The target was a tetratricopeptide repeat protein from Streptomyces brevispora.

Target sequence: MRPQDEGTADVPRARALLERHRGRSLRGLGRFEESRDRLGAALRYFRANGDTYNTARTLTDLAETWLDASDTAAARPLIEAAITTLSGQGAEYHVAHLRGMRERCLAEERGTG

Starting minibinder sequence: MKKILKYKAPKNNSYVYVYPVDDDHVVLYSEKFGIEIEVHVDDLLQLLIDLFKKMSEKGYSLSEVFDLYDEFEDAIFAYKQ

A model of the two together, with the target as the first chain:
């Protein structure tokens, strides 16, 4: 018990998770550039540490931020990368969400001309 | 009528259960963390707040709070399908 409580290697990971959730909140507030900055910090950490699942989760949040800003061209490659990664990890429900986002990209592109 | 959902958490090889309460509420239960919590399916901010309080009292780390929140959020998304 005590060795686990005294292990502090968790702090950088907890910060990266916090940054991802901050990014999600900023997106909900319409503060898209700030959202992307926070998500970028989380993405750099998860990539550097080989955390493919949280990398893909962060790509999903980043793609949603681009979609909410009406930039389907920026969102689409992120959606595809996240689908590829999460499909290999059995995250079927999250992949279904990403497919819905891809459909939103297609629908918006038809309306944007 | 919605049924109980047994959701396999992809990252940690454990199960989360979603028990329907009414149209808008469920009870979430994690086998790995031993955490049970009732939540409105659309109030994810309150879920995070309540998890932080409950899990901190049990000595879980901040990373573990976010890990379980992500699992519960995914389970809610699956439940809503």
């Amino acid at each position: 018990m005590r060795p686990q409580d005294e292990g502090t290697a968790d702090v950088p990971r907890a910060r990266a998770l916090l940054e991802r959730h901050r990014g999600r909140s900023l997106r909900g507030l319409g503060r898209f550039e700030e959202s992307r900055d926070r998500l970028g910090a989380a993405l750099r950490y998860f990539r550097a540490n080989g955390d493919t699942y949280n990398t893909a989760r962060t790509l999903t949040d980043l793609a949603e931020t681009w979609l909410d800003a009406s930039d389907t061209a920026a969102a689409r490659p992120l959606i595809e990368a996240a689908i590829t990664t999460l499909s290999g990890q059995g995250a079927e429900y999250h992949v279904a969400h990403l497919r819905g986002m891809r459909e939103r990209c297609l629908a918006e592109e038809r309306g944007t001309g | 009528m919605k049924k109980i959902l047994k959701y396999k958490a992809p990252k940690n090889n454990s199960y989360v259960y979603v028990y329907p309460v009414d149209d808008d509420h469920v009870v979430l239960y994690s086998e790995k963390f031993g955490i049970e919590i009732e939540v409105h399916v659309d109030d994810l901010l309150q879920l995070l707040i309540d998890l932080f309080k409950k899990m901190s009292e049990k000595g879980y780390s901040l990373s573990e709070v976010f890990d379980l929140y992500d699992e519960f959020e995914d389970a809610i998304f699956a439940y809503k399908q």

All structures and outcomes here were computed predictions, with no assay behind them.

## Mutant 1

The binder received methionine in place of Phe66 and glutamate in place of Asp70, both in its second helix. Phe66 had rested against the target's Leu17, Leu18 and His21, while Asp70 had formed salt bridges with target Arg20 and Arg57 and a hydrogen bond to His21. Per the model, the pair probably left recognition intact, and the starting design remained the incumbent.

The binder shifted, setting Met66 against target Ala14 and Leu17 and pairing Glu70 with target Arg13. New contacts apparently offset those lost.

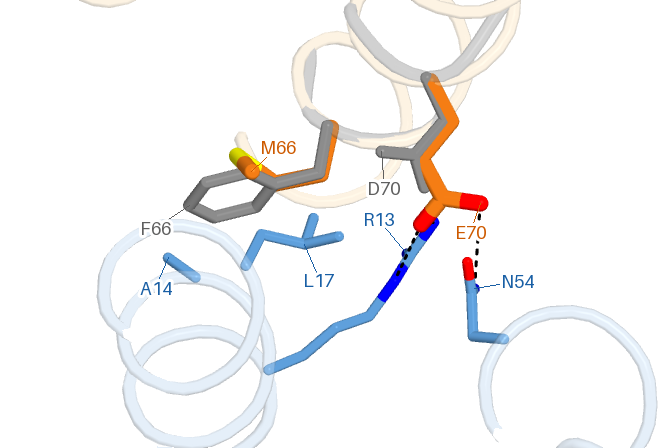
Met66 and Glu70 (orange) near target Arg13, Ala14, Leu17 and Asn54 (blue), with the old side chains (gray) overlaid on the new pose. In every panel, a dashed line is a polar contact in that particular model; the text counts only contacts that most of the models share.

## Mutant 2

Alanine went in place of Asp70 and valine in place of Asp74. Both aspartates had paired with target Arg57, and Asp74 had also hydrogen-bonded to target Tyr53. The predicted outcome was a less stable complex.

The binder could not be placed reliably. Removing two negative charges opposite an arginine-rich surface was a plausible cause.

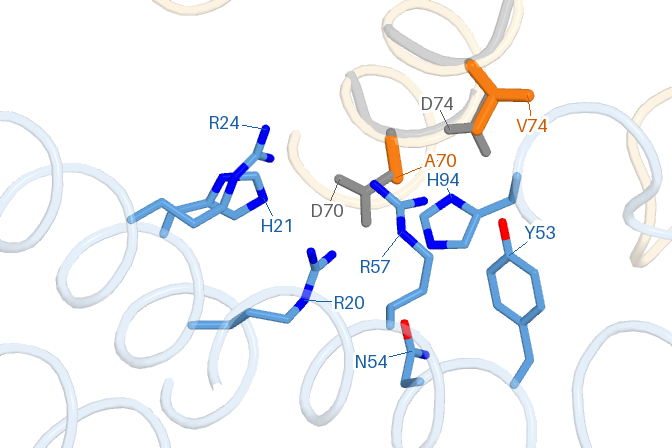
Ala70 and Val74 overlaid on the earlier pose, near target Arg20, His21, Tyr53 and Arg57.

## Mutant 3

This mutant carried phenylalanine in place of Tyr7, a first-strand residue lying against target Tyr93, and threonine in place of Asp70, the partner of target Arg20 and Arg57. The model indicated impaired binding.

No dependable pose emerged. Threonine can form hydrogen bonds but not salt bridges, which may have mattered, although the missing tyrosine hydroxyl could also have contributed.

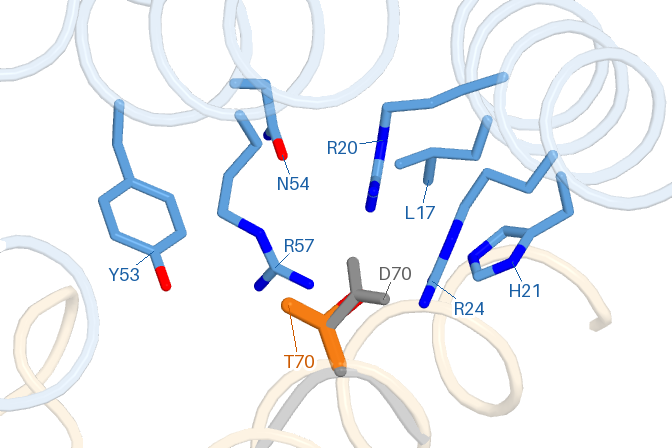
Thr70 overlaid on the earlier pose, near target Arg20, His21 and Arg57.

## Mutant 4

The replacements were threonine in place of Ser61, a loop residue that had grazed target Asp10, and leucine in place of Phe66, which had covered target Leu17, Leu18 and His21. The binder's predicted hold was far stronger, and this mutant became the incumbent.

Leu66 settled against target Asp10, Arg13, Ala14 and Leu17, and binder Glu73 gained a salt bridge to target Arg20. Thr61 made no lasting contact. The smaller leucine may have let the helices fit together better, though its effect was not isolated.

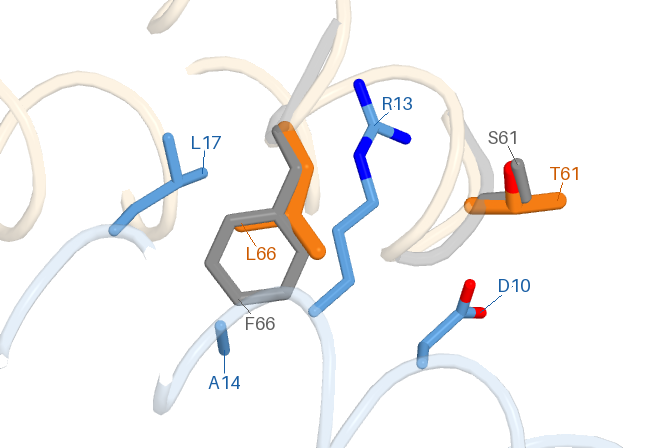
Leu66 and Thr61 near target Asp10, Arg13, Ala14 and Leu17, with the old binder overlaid on the new pose.

## Mutant 5

Phenylalanine went in place of Leu45, in the first helix, and glutamine in place of Glu64, in the second. Leu45 had only skimmed target Leu18 and His21, and Glu64 had no regular partner on the target. The binder was predicted to be tighter than the incumbent, and both replacements were kept.

Phe45 lay against target Leu18, while Gln64 stayed out of contact. The larger ring probably buried more hydrophobic surface, but an effect of the lost charge could not be excluded.

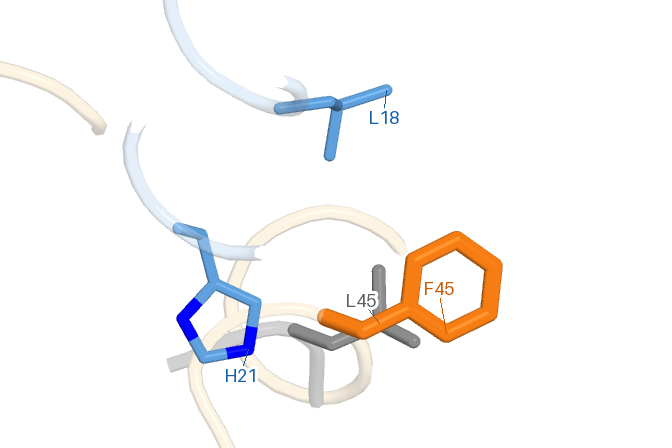
Phenylalanine in place of Leu45, beside target Leu18 and His21.

## Mutant 6

Phenylalanine in place of Tyr7 was combined with tyrosine in place of Leu66. Tyr7 had touched target Tyr93, and Leu66 the target helix from Asp10 to Leu17. Modelled recognition was much poorer.

The pose was too uncertain to interpret. A bulky ring with a polar tip may have fitted badly where leucine had sat. However, both mutants containing Phe7 lost ground, so that replacement was also suspect.

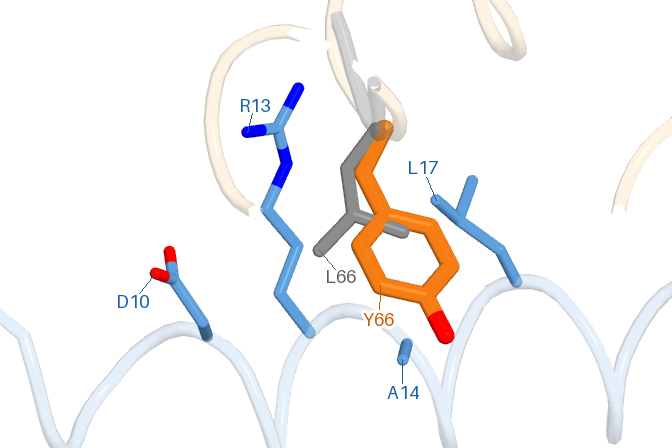
Tyr66 overlaid on the earlier pose, near target Asp10, Arg13, Ala14 and Leu17.

## Mutant 7

The binder took glutamine in place of Lys11 and phenylalanine in place of Tyr69. From its loop, Lys11 had paired with target Asp51 and leaned on Tyr53; Tyr69, in the second helix, had touched target Leu17. Per the model, the pair probably enhanced recognition, and it was carried forward.

In a shifted pose, Gln11 still met target Tyr53, Phe69 met His21, and binder Thr61 gained a hydrogen bond to target Asp10. The new seating seemed to outweigh the lost salt bridge, perhaps because exposed ion pairs often contribute little.

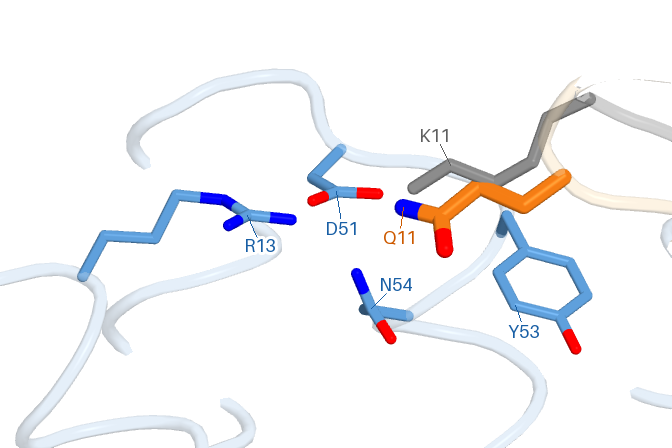
Glutamine in place of Lys11, near target Arg13, Asp51, Tyr53 and Asn54.

## Mutant 8

Glycine went in place of Ser63 and serine in place of Ala78, at opposite ends of the second helix. Ser63 had hydrogen-bonded to target Asp10 and Arg13, and Ala78 had touched target Tyr93. The computed outcome was a destabilized complex, so the incumbent stayed.

Gly63 lost those bonds and only brushed the target, whereas Ser78 kept its contact. The missing bonds and glycine's tendency to loosen helices offered the likeliest explanation.

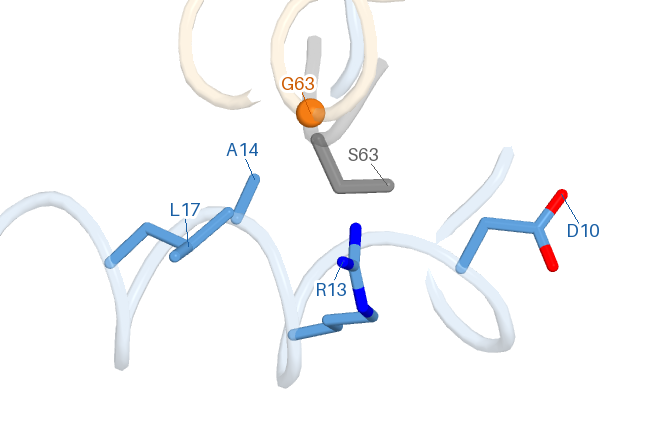
Glycine in place of Ser63, near target Asp10, Arg13, Ala14 and Leu17.

## Mutant 9

Tyrosine was introduced in place of both Asp67, which had formed a salt bridge with target Arg13, and Phe69, which had rested on target His21. The model indicated severely impaired binding.

Tyr67 lay against target Arg13 without pairing with its charge, and Tyr69 scarcely reached His21. The binder shifted, and its Thr61 let go of target Asp10. New salt bridges elsewhere apparently failed to compensate.

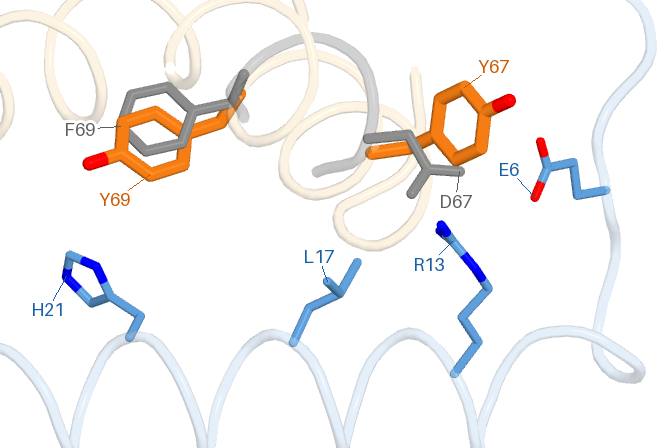
Tyr67 and Tyr69 with target Glu6, Arg13, Leu17 and His21.

## Mutant 10

This mutant had arginine in place of Lys8, a first-strand residue with no persistent target contact, and valine in place of Ala78, which had sat against target Tyr93. Its predicted hold was stronger, making it the incumbent.

Arg8 hydrogen-bonded to the backbone of target Gln89 and Gly90, and Val78 stayed on Tyr93. Arginine's several hydrogen-bond donors suit exposed backbone carbonyls, and valine offers more nonpolar surface than alanine, so either could have helped.

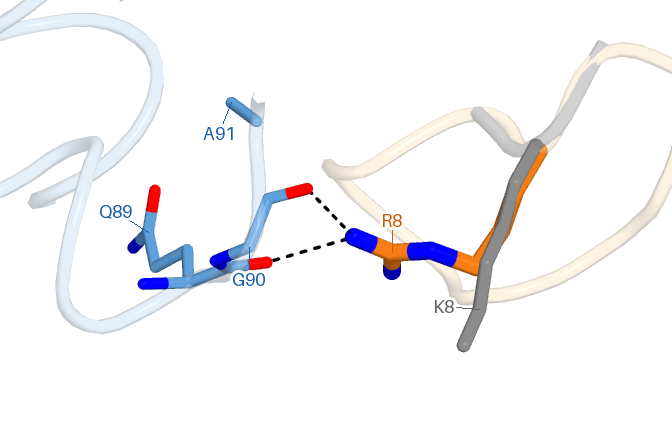
Arginine in place of Lys8, beside target Gln89, Gly90 and Ala91.

## Mutant 11

Methionine went in place of Leu62 and leucine in place of Phe69. Leu62 had touched target Ala14 and bonded through its backbone to Asp10, while Phe69 had contacted target His21. The binder was predicted to be roughly on par with the incumbent, which was retained.

Both new residues reproduced the old contacts, suggesting that these positions accepted more than one hydrophobic shape.

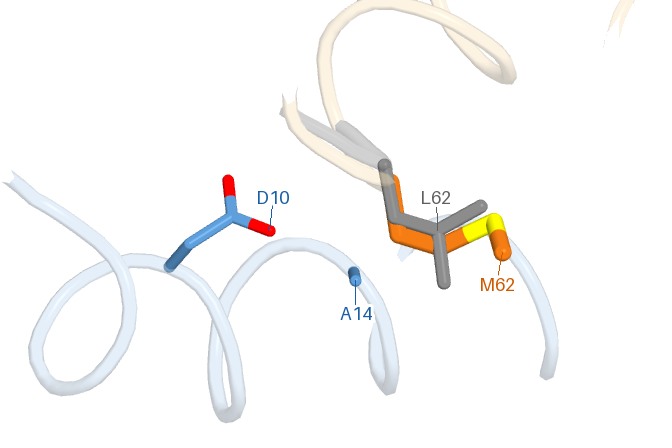
Methionine in place of Leu62, beside target Asp10 and Ala14.

## Mutant 12

Tyrosines were put in place of Gln11 and Asp74. Gln11 had leaned on target Tyr53, and Asp74 had made a salt bridge with target Arg57 and a hydrogen bond to His94. Predicted recognition was far poorer.

Tyr11 kept its contact. Tyr74 lay against target Tyr93 and His94 and bonded to the Tyr93 backbone, but the salt bridge was gone, and binder residues 61 to 63 each lost a contact. Aromatic packing seemed a poor substitute for charge pairing, though Tyr11 may have shared the blame.

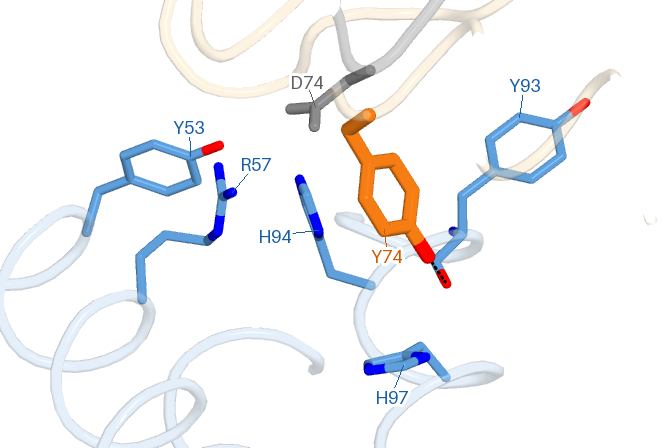
Tyrosine in place of Asp74, near target Arg57, Tyr93 and His94.

## Mutant 13

The replacements were phenylalanine in place of Leu66, by then seated on target Ala14, Leu17 and Leu18, and glycine in place of Asp67, the partner of target Arg13. Per the model, they probably impaired recognition greatly.

Phe66 touched the same three residues, but target Arg13 lost both its salt bridge and its hydrogen bond to binder Ser63. That loss, with a flexible glycine inside the helix, probably hurt; the ring's bulk may have added to it.

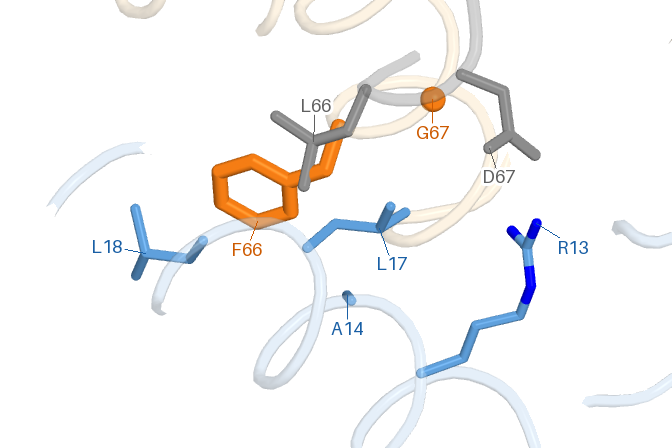
Phe66 and Gly67 opposite target Arg13, Ala14, Leu17 and Leu18.

## Mutant 14

Proline went in place of Gln11, next to target Tyr53, and isoleucine in place of Leu66, on target Ala14, Leu17 and Leu18. The computed stability of the complex was essentially unchanged, and neither replacement was kept.

All these contacts persisted. The loop apparently accommodated proline, and isoleucine supplied an aliphatic group of the same size as leucine.

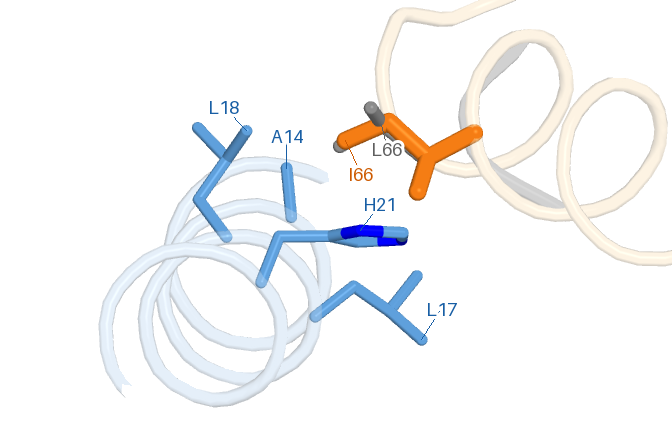
Isoleucine in place of Leu66, near target Ala14, Leu17, Leu18 and His21.

## Mutant 15

The binder received serine in place of Asp67 and alanine in place of Asp74, which had paired with target Arg13 and Arg57, respectively. The model indicated much weaker binding.

No trustworthy arrangement of the complex was found. Since both new side chains were small, lost charge pairing was a more plausible cause than crowding.

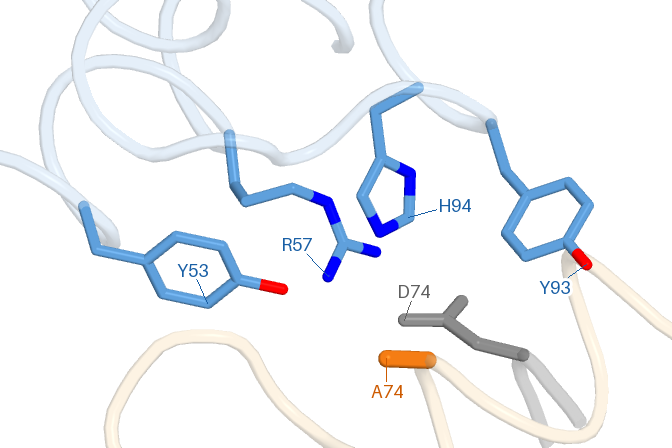
Ala74 overlaid on the earlier pose, near target Tyr53, Arg57, Tyr93 and His94.

## Mutant 16

Leucine in place of Gln11 came with tryptophan in place of Phe77. Gln11 had contacted target Tyr53, and Phe77, late in the second helix, had just reached target Arg24 and Tyr93. The binder's predicted hold was about the same, and the incumbent stood.

Leu11 stayed on target Tyr53, and Trp77 spread across target Tyr93, His94 and His97. The contacts did not explain why this broader coverage brought no gain.

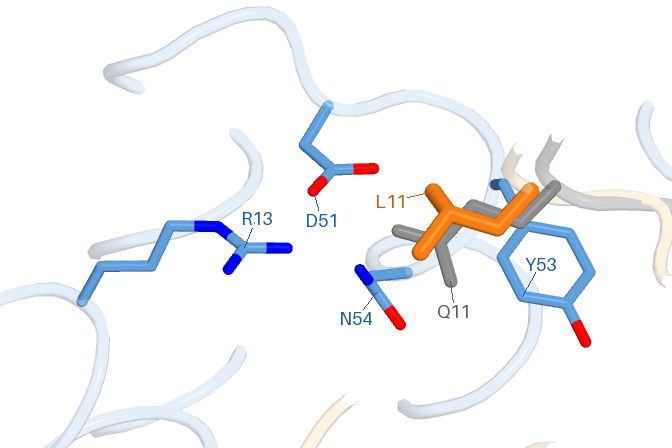
Leucine in place of Gln11, near target Arg13, Asp51, Tyr53 and Asn54.

## Mutant 17

Glutamine went in place of Tyr7, then in light contact with target His94, and proline in place of Leu66, which had covered target Ala14, Leu17 and Leu18. The binder was predicted to be far looser than the incumbent.

Its position on the target was unresolved. Proline lacks the backbone hydrogen that a helix needs, so it probably distorted the main binding helix, though Gln7 was not tested separately.

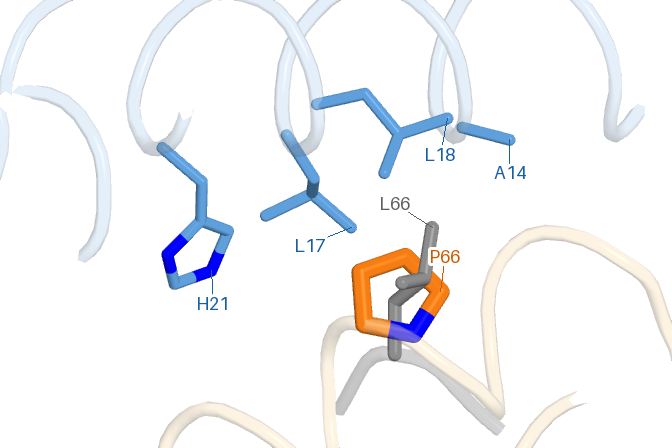
Pro66 overlaid on the earlier pose, near target Ala14, Leu17, Leu18 and His21.

## Mutant 18

This mutant carried lysine in place of Arg8, which had bonded to the backbone of target Gln89 and Gly90, and phenylalanine in place of Gln11, the neighbour of target Tyr53. Modelled recognition was much poorer.

Lys8 made no stable contact, Phe11 remained on target Tyr53, and binder Ser63 traded its bond to target Arg13 for bonds to the target's backbone. The result supported a role for Arg8, but both mutants with an aromatic residue at position 11 fared badly, so the ring may also have been costly.

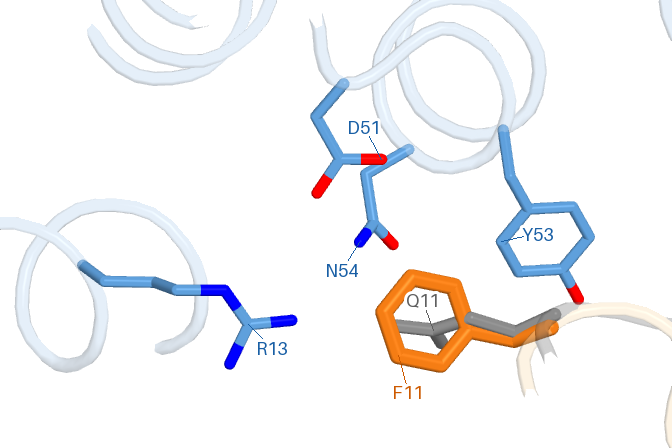
Phenylalanine in place of Gln11, near target Arg13, Asp51, Tyr53 and Asn54.

## Mutant 19

Tryptophan went in place of Asp70 and valine in place of the terminal Gln81. Asp70 had paired with target Arg20 and hydrogen-bonded to His21, while Gln81 had grazed target Tyr93. Per the model, the pair probably impaired recognition, and it was not kept.

Trp70 lay across target Arg20, His21 and Arg24 without either polar bond, and Val81 had no consistent contact. Added surface apparently could not replace the acid, even with a new hydrogen bond from binder Tyr7 to target His94.

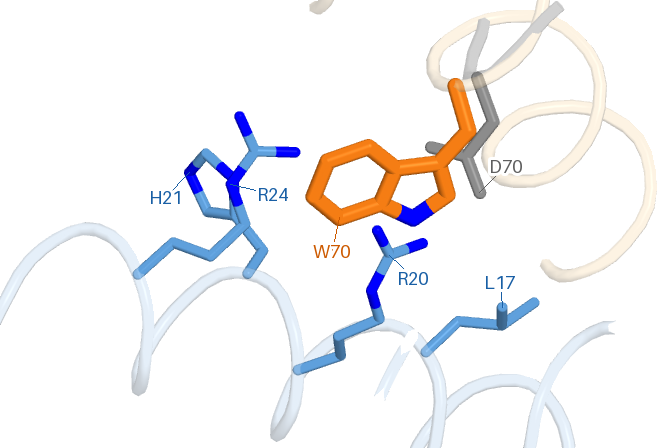
Tryptophan in place of Asp70, near target Leu17, Arg20, His21 and Arg24.

## The best design

Mutant 10 was the best overall, with predicted binding far better than that of the starting design. It accumulated the replacements of mutants 4, 5, 7 and 10: Arg8, Gln11, Phe45, Thr61, Gln64, Leu66, Phe69 and Val78.

Final sequence: MKKILKYRAPQNNSYVYVYPVDDDHVVLYSEKFGIEIEVHVDDLFQLLIDLFKKMSEKGYTLSQVLDLFDEFEDAIFVYKQ

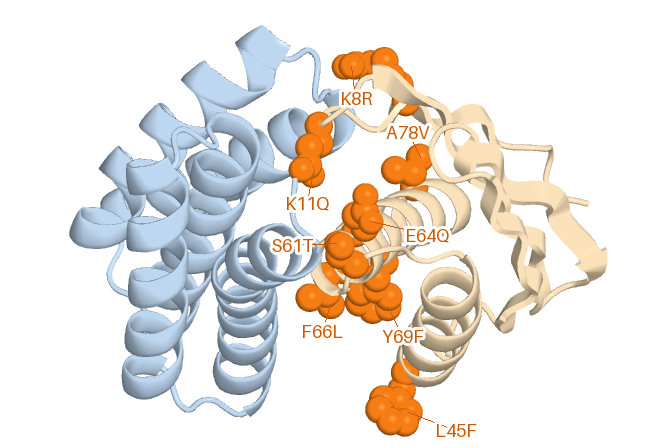
The final complex, with the target pale blue, the binder pale orange and the side chains that differ from the start as orange spheres.

## What the predictions favored

Because replacements came in pairs, preferences at single positions remained inferences. The clearest was an acidic face on the binder's second helix, where Asp67, Asp70, Glu73 and Asp74 met target Arg13, Arg20, Arg24 and Arg57, respectively. Every mutant that removed the charge at 67, 70 or 74 fared worse; Glu73 was never varied.

Beside those acids, the predictions favored leucine or isoleucine at 66 against target Ala14, Leu17 and Leu18, and hydrophobic residues at 62, 69 and 78 against target Ala14, His21 and Tyr93. Small hydroxyl side chains at 61 and 63 suited target Asp10, and arginine at 8 reached the backbone of target Gln89 and Gly90. Binder Pro10 and position 11 covered target Tyr53, with glutamine, proline and leucine all tolerated at 11.

The changes to avoid, judging by the weaker predicted binders, were neutral residues in place of the helix aspartates, glycine or proline in the binding helix, and possibly aromatic rings at 11 or 66 and replacements of Tyr7.